Designing a minibinder for a bacterial thioesterase

The target is a bacterial thioesterase: MKEKQKSFEVKIKVPFFDLDPMQIVWHANYLNYFEIARAALFEHNGIDLYSFFEKYQLIFPIIKTSTKHVLPLRHNDEIICKATLVDAYVKLIVDFEIRKVTDGKICTRGRTEQVAVKIPGMEMLFSMPEEVRRAFGF

The starting binder is: SKLKELLEKEFEKLLKKRGNMSPKEAYYKAQYIFEEVAFAFEDDFEVDPELLKVYAKLFEKVLDAFKKNKKSSKSFSSSSS

Structure prediction before any mutation:
């Protein structure tokens, strides 16, 4: 039986352009780090959400995001962003953890929630369609 | 609402990029666009059902517009009038 990986880590070097005037990462740029890690997790499992749009007319809007920032990130910090898929039965729920490579300290935790919506007609689905759920190993 | 207005504005910007972005890129941009807009106000957010309807409709509009950018490989020129 083949198991899907529930988590995946990416290494990111914080670019100068992500910083605010205080020289720390502006909070909105954490979403880009989350996106990179989530995409890598899905790709590692052979999953491309766009293919579900092409085949089934599904979109997966992010309807909820939460973050908790513990330590700031600065230019040239190297970080590990870990994405963990914690649910794909009702919603796609992904947890995120960002830590510095140098000392392993946790800088940020996050969570995103996505729902399946069938278009046209904007039908919000009560649970993930079976083919989507199975693709994620749920 | 202010969030709805910003969301509409960001989707308009995305639509203007039709010639410069693949349909797949537009799909993912549209998928995350609401999160970017909401984070301008709060670290945490949740979409209410009414706003989700607006978001999904705008998303569909982008996908339709970017699908029209795909060139049909088959073209029987029917020149009539």
């Amino acid at each position: 039986m083949k198991e899907k990986q529930k988590s995946f880590e990416v290494k990111i070097k914080v670019p100068f352009f992500d910083l605010d005037p205080m020289q720390i990462v502006w909070h909105a740029n954490y979403l880009n780090y989350f996106e990179i890690a989530r995409a890598a997790l899905f790709e590692h499992n052979g999953i491309d959400l766009y293919s579900f749009f092409e085949k089934y007319q599904l979109i997966f809007p992010i309807i909820k995001t939460s973050t908790k920032h513990v330590l700031p990130l600065r230019h040239n910090d190297e970080i590990i962003c870990k994405a963990t898929l914690v649910d794909a039965y009702v919603k796609l729920i992904v947890d995120f953890e960002i830590r510095k490579v140098t000392d392993g300290k946790i800088c940020t935790r996050g969570r995103t929630e996505q729902v399946a919506v069938k278009i046209p007609g904007m039908e919000m689905l009560f649970s993930m369609p079976e083919e989507v759920r199975r693709a994620f190993g749920f | 609402s202010k969030l709805k207005e910003l969301l509409e504005k960001e989707f308009e910007k995305l639509l203007k990029k039709r010639g410069n972005m693949s349909p797949k890129e537009a799909y993912y941009k549209a998928q995350y666009i609401f999160e970017e807009v909401a984070f301008a106000f709060e670290d945490d957010f949740e979409v209410d059902p009414e706003l989700l309807k607006v978001y999904a409709k705008l998303f569909e509009k982008v996908l339709d517009a970017f699908k029209k950018n795909k060139k049909s490989s088959k073209s029987f020129s029917s020149s009539s009038s």

All structures and binding outcomes here are computer predictions, not measurements.

1. Do Q31->K, F39->M, Y55->L and K67->R loosen the binder's hold? Yes, the predicted hold is reduced. Binder K31 trades contact with target F60 for a salt bridge to target E35, but sits near the like-charged target R38. Binder M39 covers less surface than phenylalanine did, and L55 loses target P61, although R67 reaches target F53. The starting design remains the parent, the best so far and the base for the next candidate.

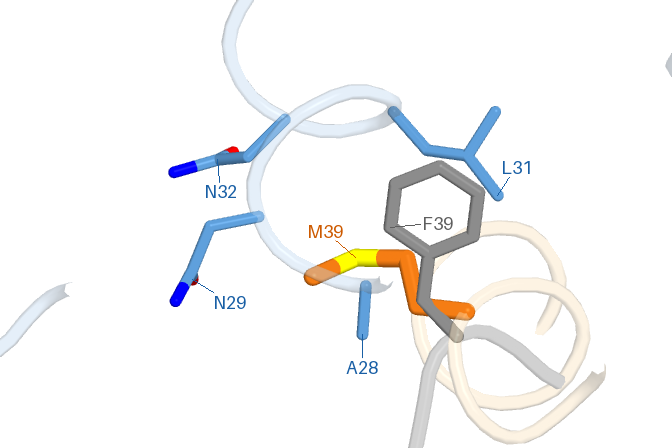
F39->M near target A28, L31 and N32, with the old binder overlaid on the new pose, the old side chain gray, the new one orange and target residues blue. Here and below, any dashes link polar atoms that lie close in one sampled model; the text counts only contacts that most of the models share.

2. Which way does affinity move with K24->R, Y32->L, D44->Y and E46->K? Downward, the model predicts. Binder L32 no longer reaches target I62. In the binder's loop, Y44 loses a hydrogen bond to the backbone of target T67, and the charge reversal at 46 removes a salt bridge to target K64. Any of these could contribute.

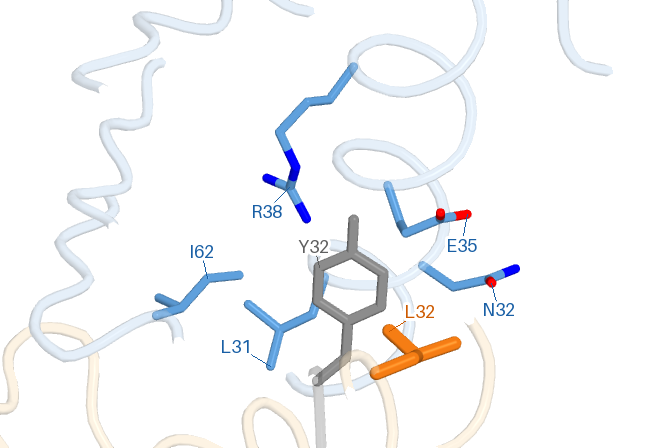
Y32->L beside target E35, R38 and I62.

3. Is F59->L likely to hurt the interaction? No, it is predicted to stay about the same. Leucine rests against target I59 as phenylalanine did, suggesting that this spot on the binder's third helix does not need a ring. A tie leaves the parent in place.

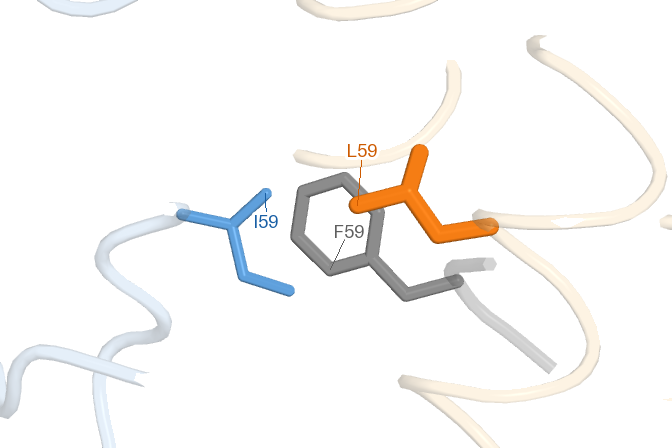
F59->L next to target I59.

4. Do E35->R, E36->L, E46->G and E60->P give stronger binding than the parent's? No, predicted binding weakens. Binder R35 pairs with the target's E35 but gives up a hydrogen bond to target T65, while G46 loses the salt bridge to target K64. Proline at 60 may also strain the third helix, since it cannot donate a backbone hydrogen bond.

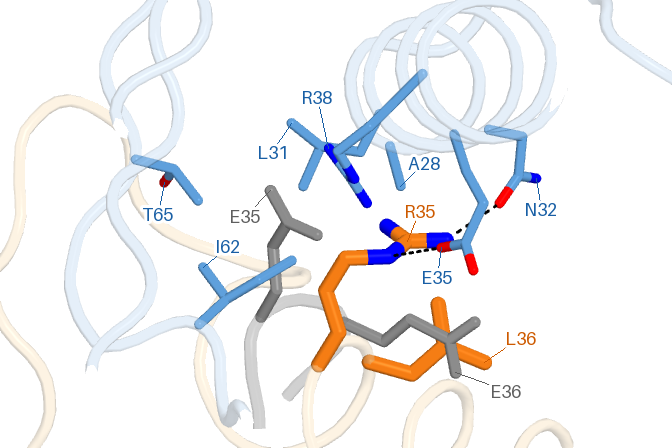
E35->R and E36->L among target L31, N32, E35, I62 and T65.

5. Briefly, what do F34->S, E36->H, L52->V and K53->R do to binding? They impair it in the model. Binder positions 34 and 36 only graze the target before and after. The shorter V52 keeps target M124 but loses P61, and R53 largely lets go of target M122, so thinner contact along the third helix is a plausible cause.

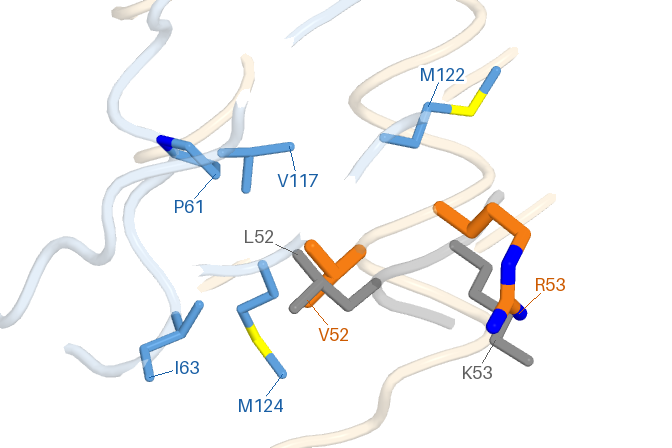
L52->V and K53->R near target P61, M122 and M124.

6. Is the binder's hold reduced by P23->F, K24->F, D43->Y and L52->Y? Yes, the computed hold is weaker. Binder F23 gains contact with target Y50 and F53, but F24 cannot keep the salt bridge to target D48. Binder Y43 finds no lasting partner, and Y52 loses target P61. The added rings apparently fail to repay those losses.

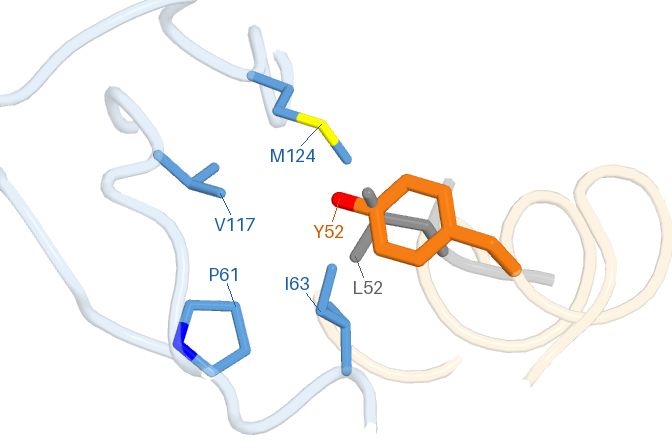
L52->Y beside target P61, I63, V117 and M124.

7. Where does affinity go with K53->W? Essentially nowhere, by the prediction. Tryptophan lies against target M122 just as lysine did, and its extra bulk finds no new partner, so the replacement is not kept.

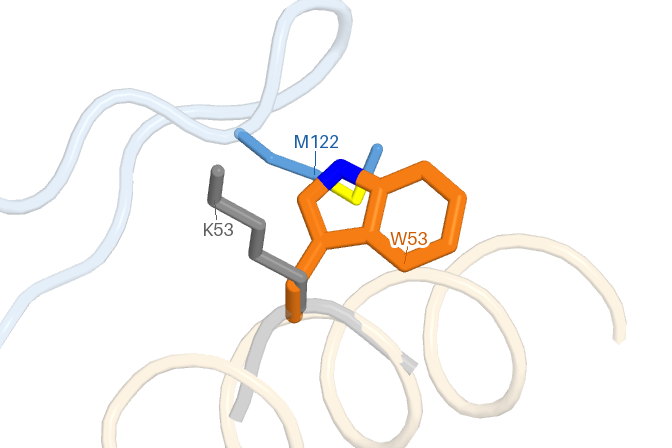
K53->W next to target M122.

8. Should we expect E35->L to hurt the interaction? No, the modelled interaction is about the same. This second-helix residue loses target I62 and its hydrogen bond to target T65, but keeps target L31 and meets the target's E35. New hydrogen bonds elsewhere, including binder Y32 to target Q114, may compensate. The parent keeps its glutamate.

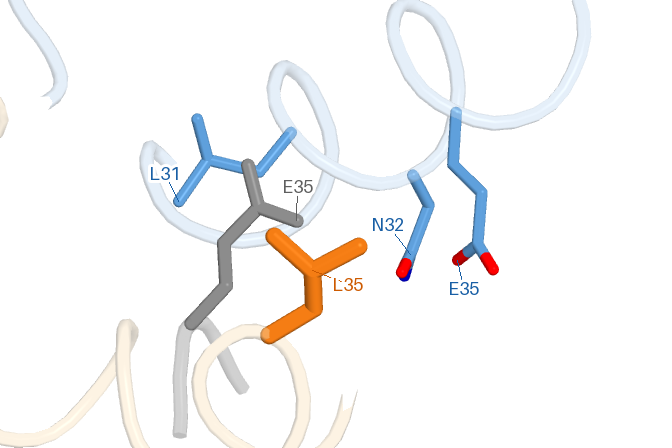
E35->L near target L31, N32 and E35, with the old binder overlaid on the new pose.

9. Does Y28->E bring stronger binding than the parent's? No, binding is predicted to weaken. On the second helix, the tyrosine nestles against target L49 and Y50 and hydrogen-bonds to their backbone and to target D48. Glutamate loses all this and puts a negative charge beside D48, so lost contact and repulsion probably both matter.

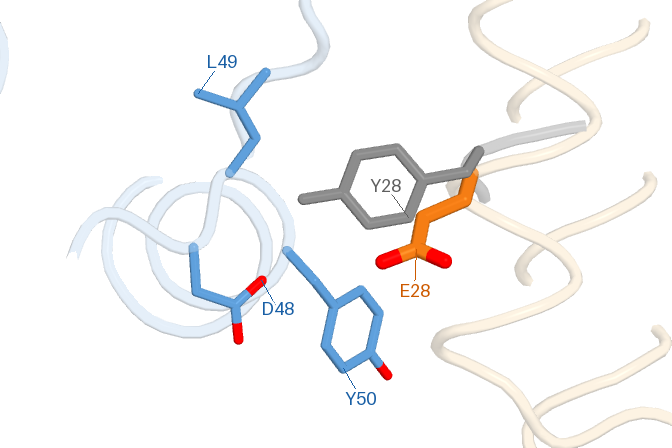
Y28->E beside target D48, L49 and Y50.

10. In short, how does Y55->K affect binding? It impairs predicted binding. Lysine still touches target P61, and binder Y28 slips off target Y50, so the contacts explain little. Aromatic rings often stack well on proline, and a flexible, charged chain may be a poor substitute.

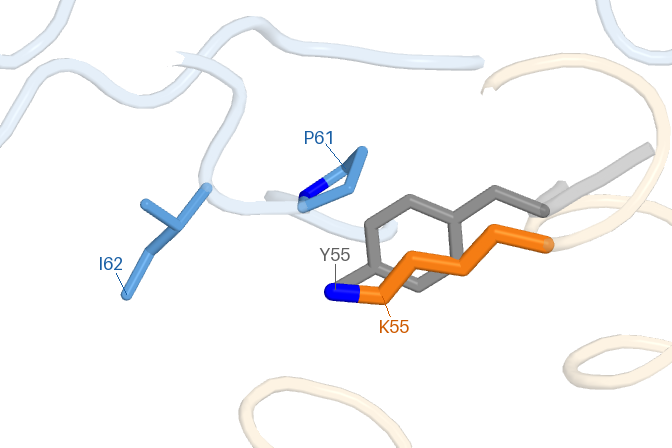
Y55->K near target P61 and I62.

11. Do P23->Q, Q31->S, D44->E and F59->L loosen the hold? No, the predicted hold is about the same. Binder Q23 adds a hydrogen bond to target Y50, and L59 keeps target I59. Meanwhile, binder S31 falls short of target F60, and E44 loses the bond to target T67's backbone. Gains and losses may cancel, and the parent stays.

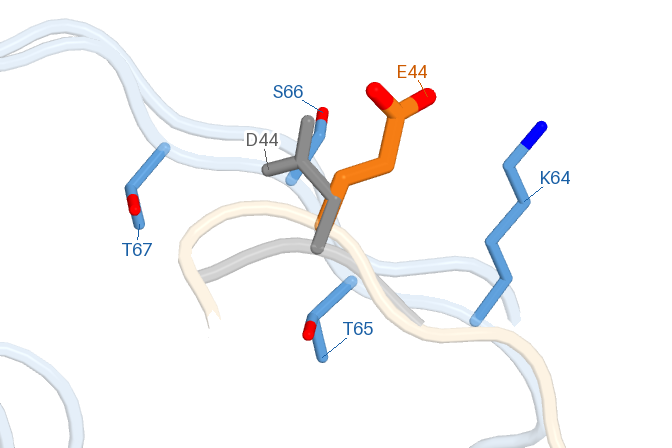
D44->E alongside target K64, T65, S66 and T67.

12. Which direction does affinity take with L52->F? Sharply upward, in the prediction. Like leucine, phenylalanine contacts target P61 and M124, so the likely gain is that its larger ring fills this hydrophobic site more fully. The binder's loop also adds contacts, F45 with target I62 and E42's backbone with target H27. This candidate becomes the parent.

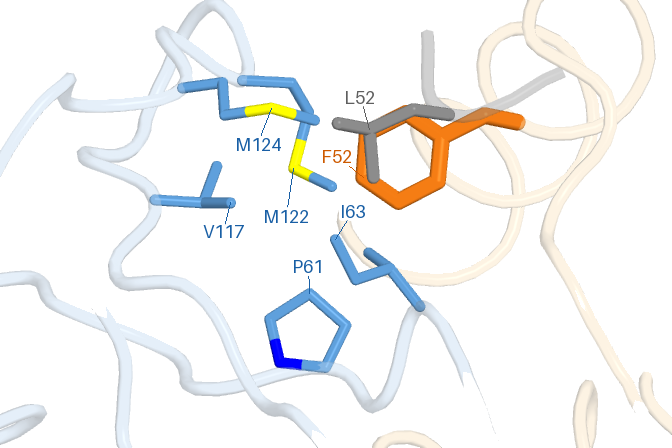
L52->F among target P61, I63, V117, M122 and M124.

13. Is K24->R likely to harm the interaction? Yes, the model expects it to. Arginine keeps both the salt bridge to target D48 and the contact with target Y50. Binder E42 loses its backbone bond to target H27, but the local contacts do not explain the decline.

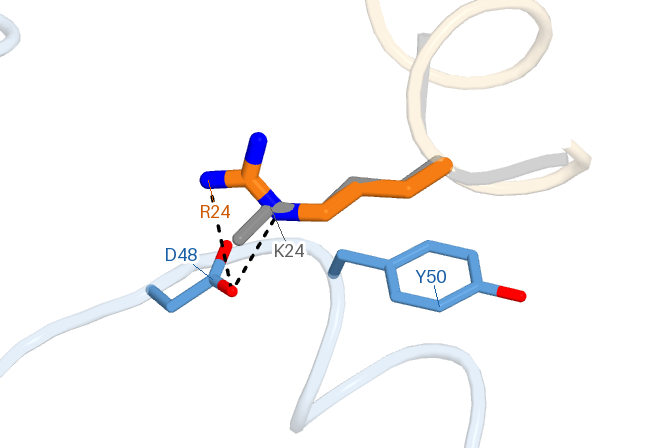
K24->R beside target D48 and Y50.

14. Do P23->I, F45->W, V47->Q and F52->M strengthen binding over the parent? No, computed binding weakens. The parent's F45 and V47 pair backbone to backbone with target T65 and I63, much like a neighboring strand. Those pairings disappear, which may outweigh binder I23 settling against target Y50 and M52 adding target M122.

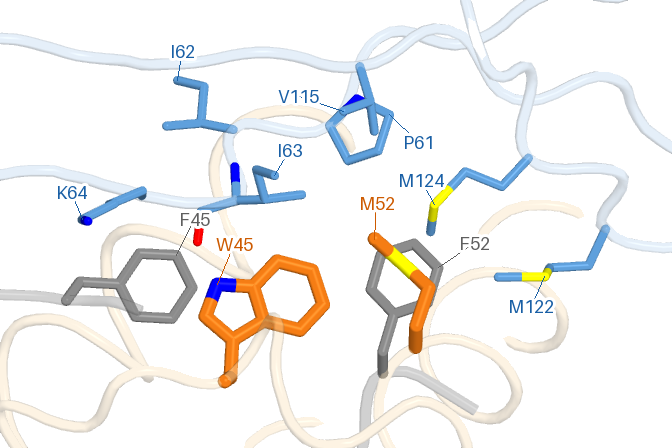
F52->M and F45->W near target P61, I63, K64, M122 and M124.

15. Briefly, what do Y27->F, Q31->M, A38->V and F39->M mean for binding? They improve it in the model. Binder F27 loses tyrosine's hydrogen bonds but stays against target L49, Y50, F53 and I59. Binder M31 trades a bond to target F60's backbone for contact with L49 while still touching F60, plausibly suiting this greasy patch. Binder V38 has no stable partner, and M39 retains target H27, L31 and T65. No single replacement can take the credit, and all four pass into the new parent.

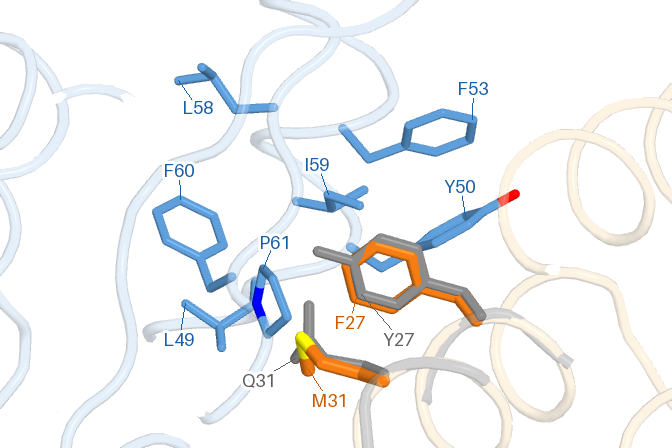
Y27->F and Q31->M among target L49, Y50, F53, I59 and F60.

16. Does Y32->R reduce the binder's hold? No, the predicted hold is largely unaffected. Arginine leaves target I62 for L31 and hydrogen-bonds to target N32, but also approaches the positive target R38. These effects may balance, and the parent keeps tyrosine.

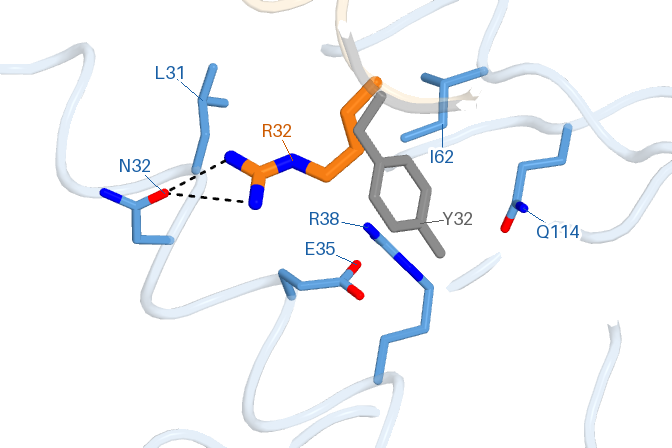
Y32->R near target L31, N32, E35, R38 and I62.

17. Which way do P23->M, Y32->W, M39->F and A40->Y move affinity? Steeply downward, the model predicts. Binder M23 and F39 gain contacts, but W32 loses target R38, and the backbone bonds from binder 39 and 42 to target H27 vanish. Binder Y40 meets target W26 where alanine already fitted, so crowding is possible, though no cause is isolated.

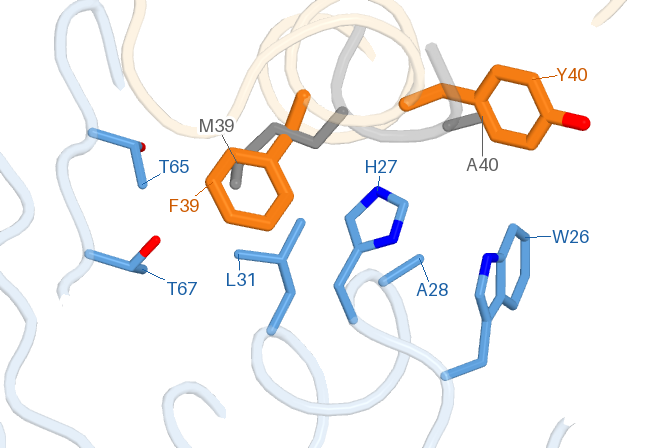
M39->F and A40->Y beside target W26, H27, L31 and T65.

18. Does M31->D produce stronger binding than the parent's? No, predicted binding is far weaker. Aspartate loses target L49 and only brushes F60, while binder Y32 loses target R38 and I62. Serine at 31 was tolerated in an earlier combination, so the cost probably comes from placing a charge in a hydrophobic patch as well as from shortening the side chain.

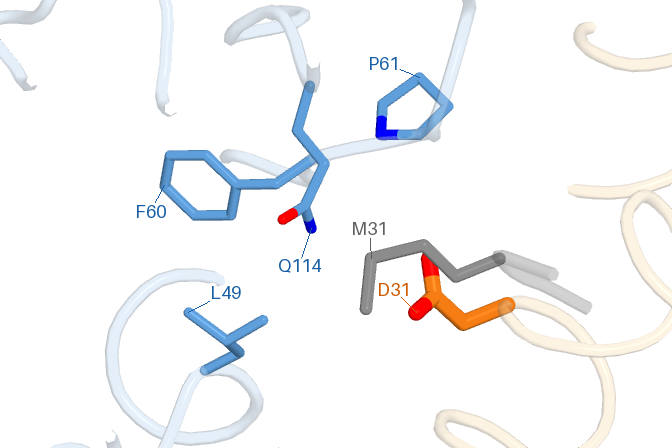
M31->D near target L49, F60, P61 and Q114.

The best design overall is candidate 15, which carries Y27->F, Q31->M, A38->V, F39->M and L52->F and is predicted to bind far better than the start: SKLKELLEKEFEKLLKKRGNMSPKEAFYKAMYIFEEVVMAFEDDFEVDPELFKVYAKLFEKVLDAFKKNKKSSKSFSSSSS

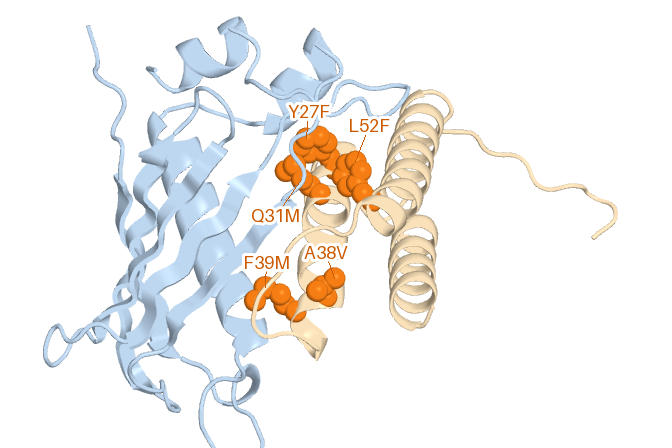
The final complex, with the target pale blue, the binder pale orange and side chains that differ from the start as orange spheres.

The predictions favor a binder that covers this target's hydrophobic surface with well-fitted side chains. The clearest preference is phenylalanine at binder 52, against target P61 and M124; valine, tyrosine and methionine appear there only in combinations that fare worse. Nearby, binder 55 favors tyrosine over lysine, while 59 accepts leucine and 53 accepts tryptophan.

On the second helix, the favored set includes F27 and M31 around target L49, with Y28 and K24 engaging target D48. Binder 32 and 35 are more forgiving, tolerating arginine and leucine respectively. The best design also keeps F45 and V47 paired with the target strand at T65 and I63, along with backbone bonds to target H27.

The predictions argue against acidic residues at binder 28 and 31 and against arginine at 24. Less certainly, since these changes come only in groups, they discourage disturbing the loop's backbone pairing, putting proline in the third helix and adding bulk beside target W26.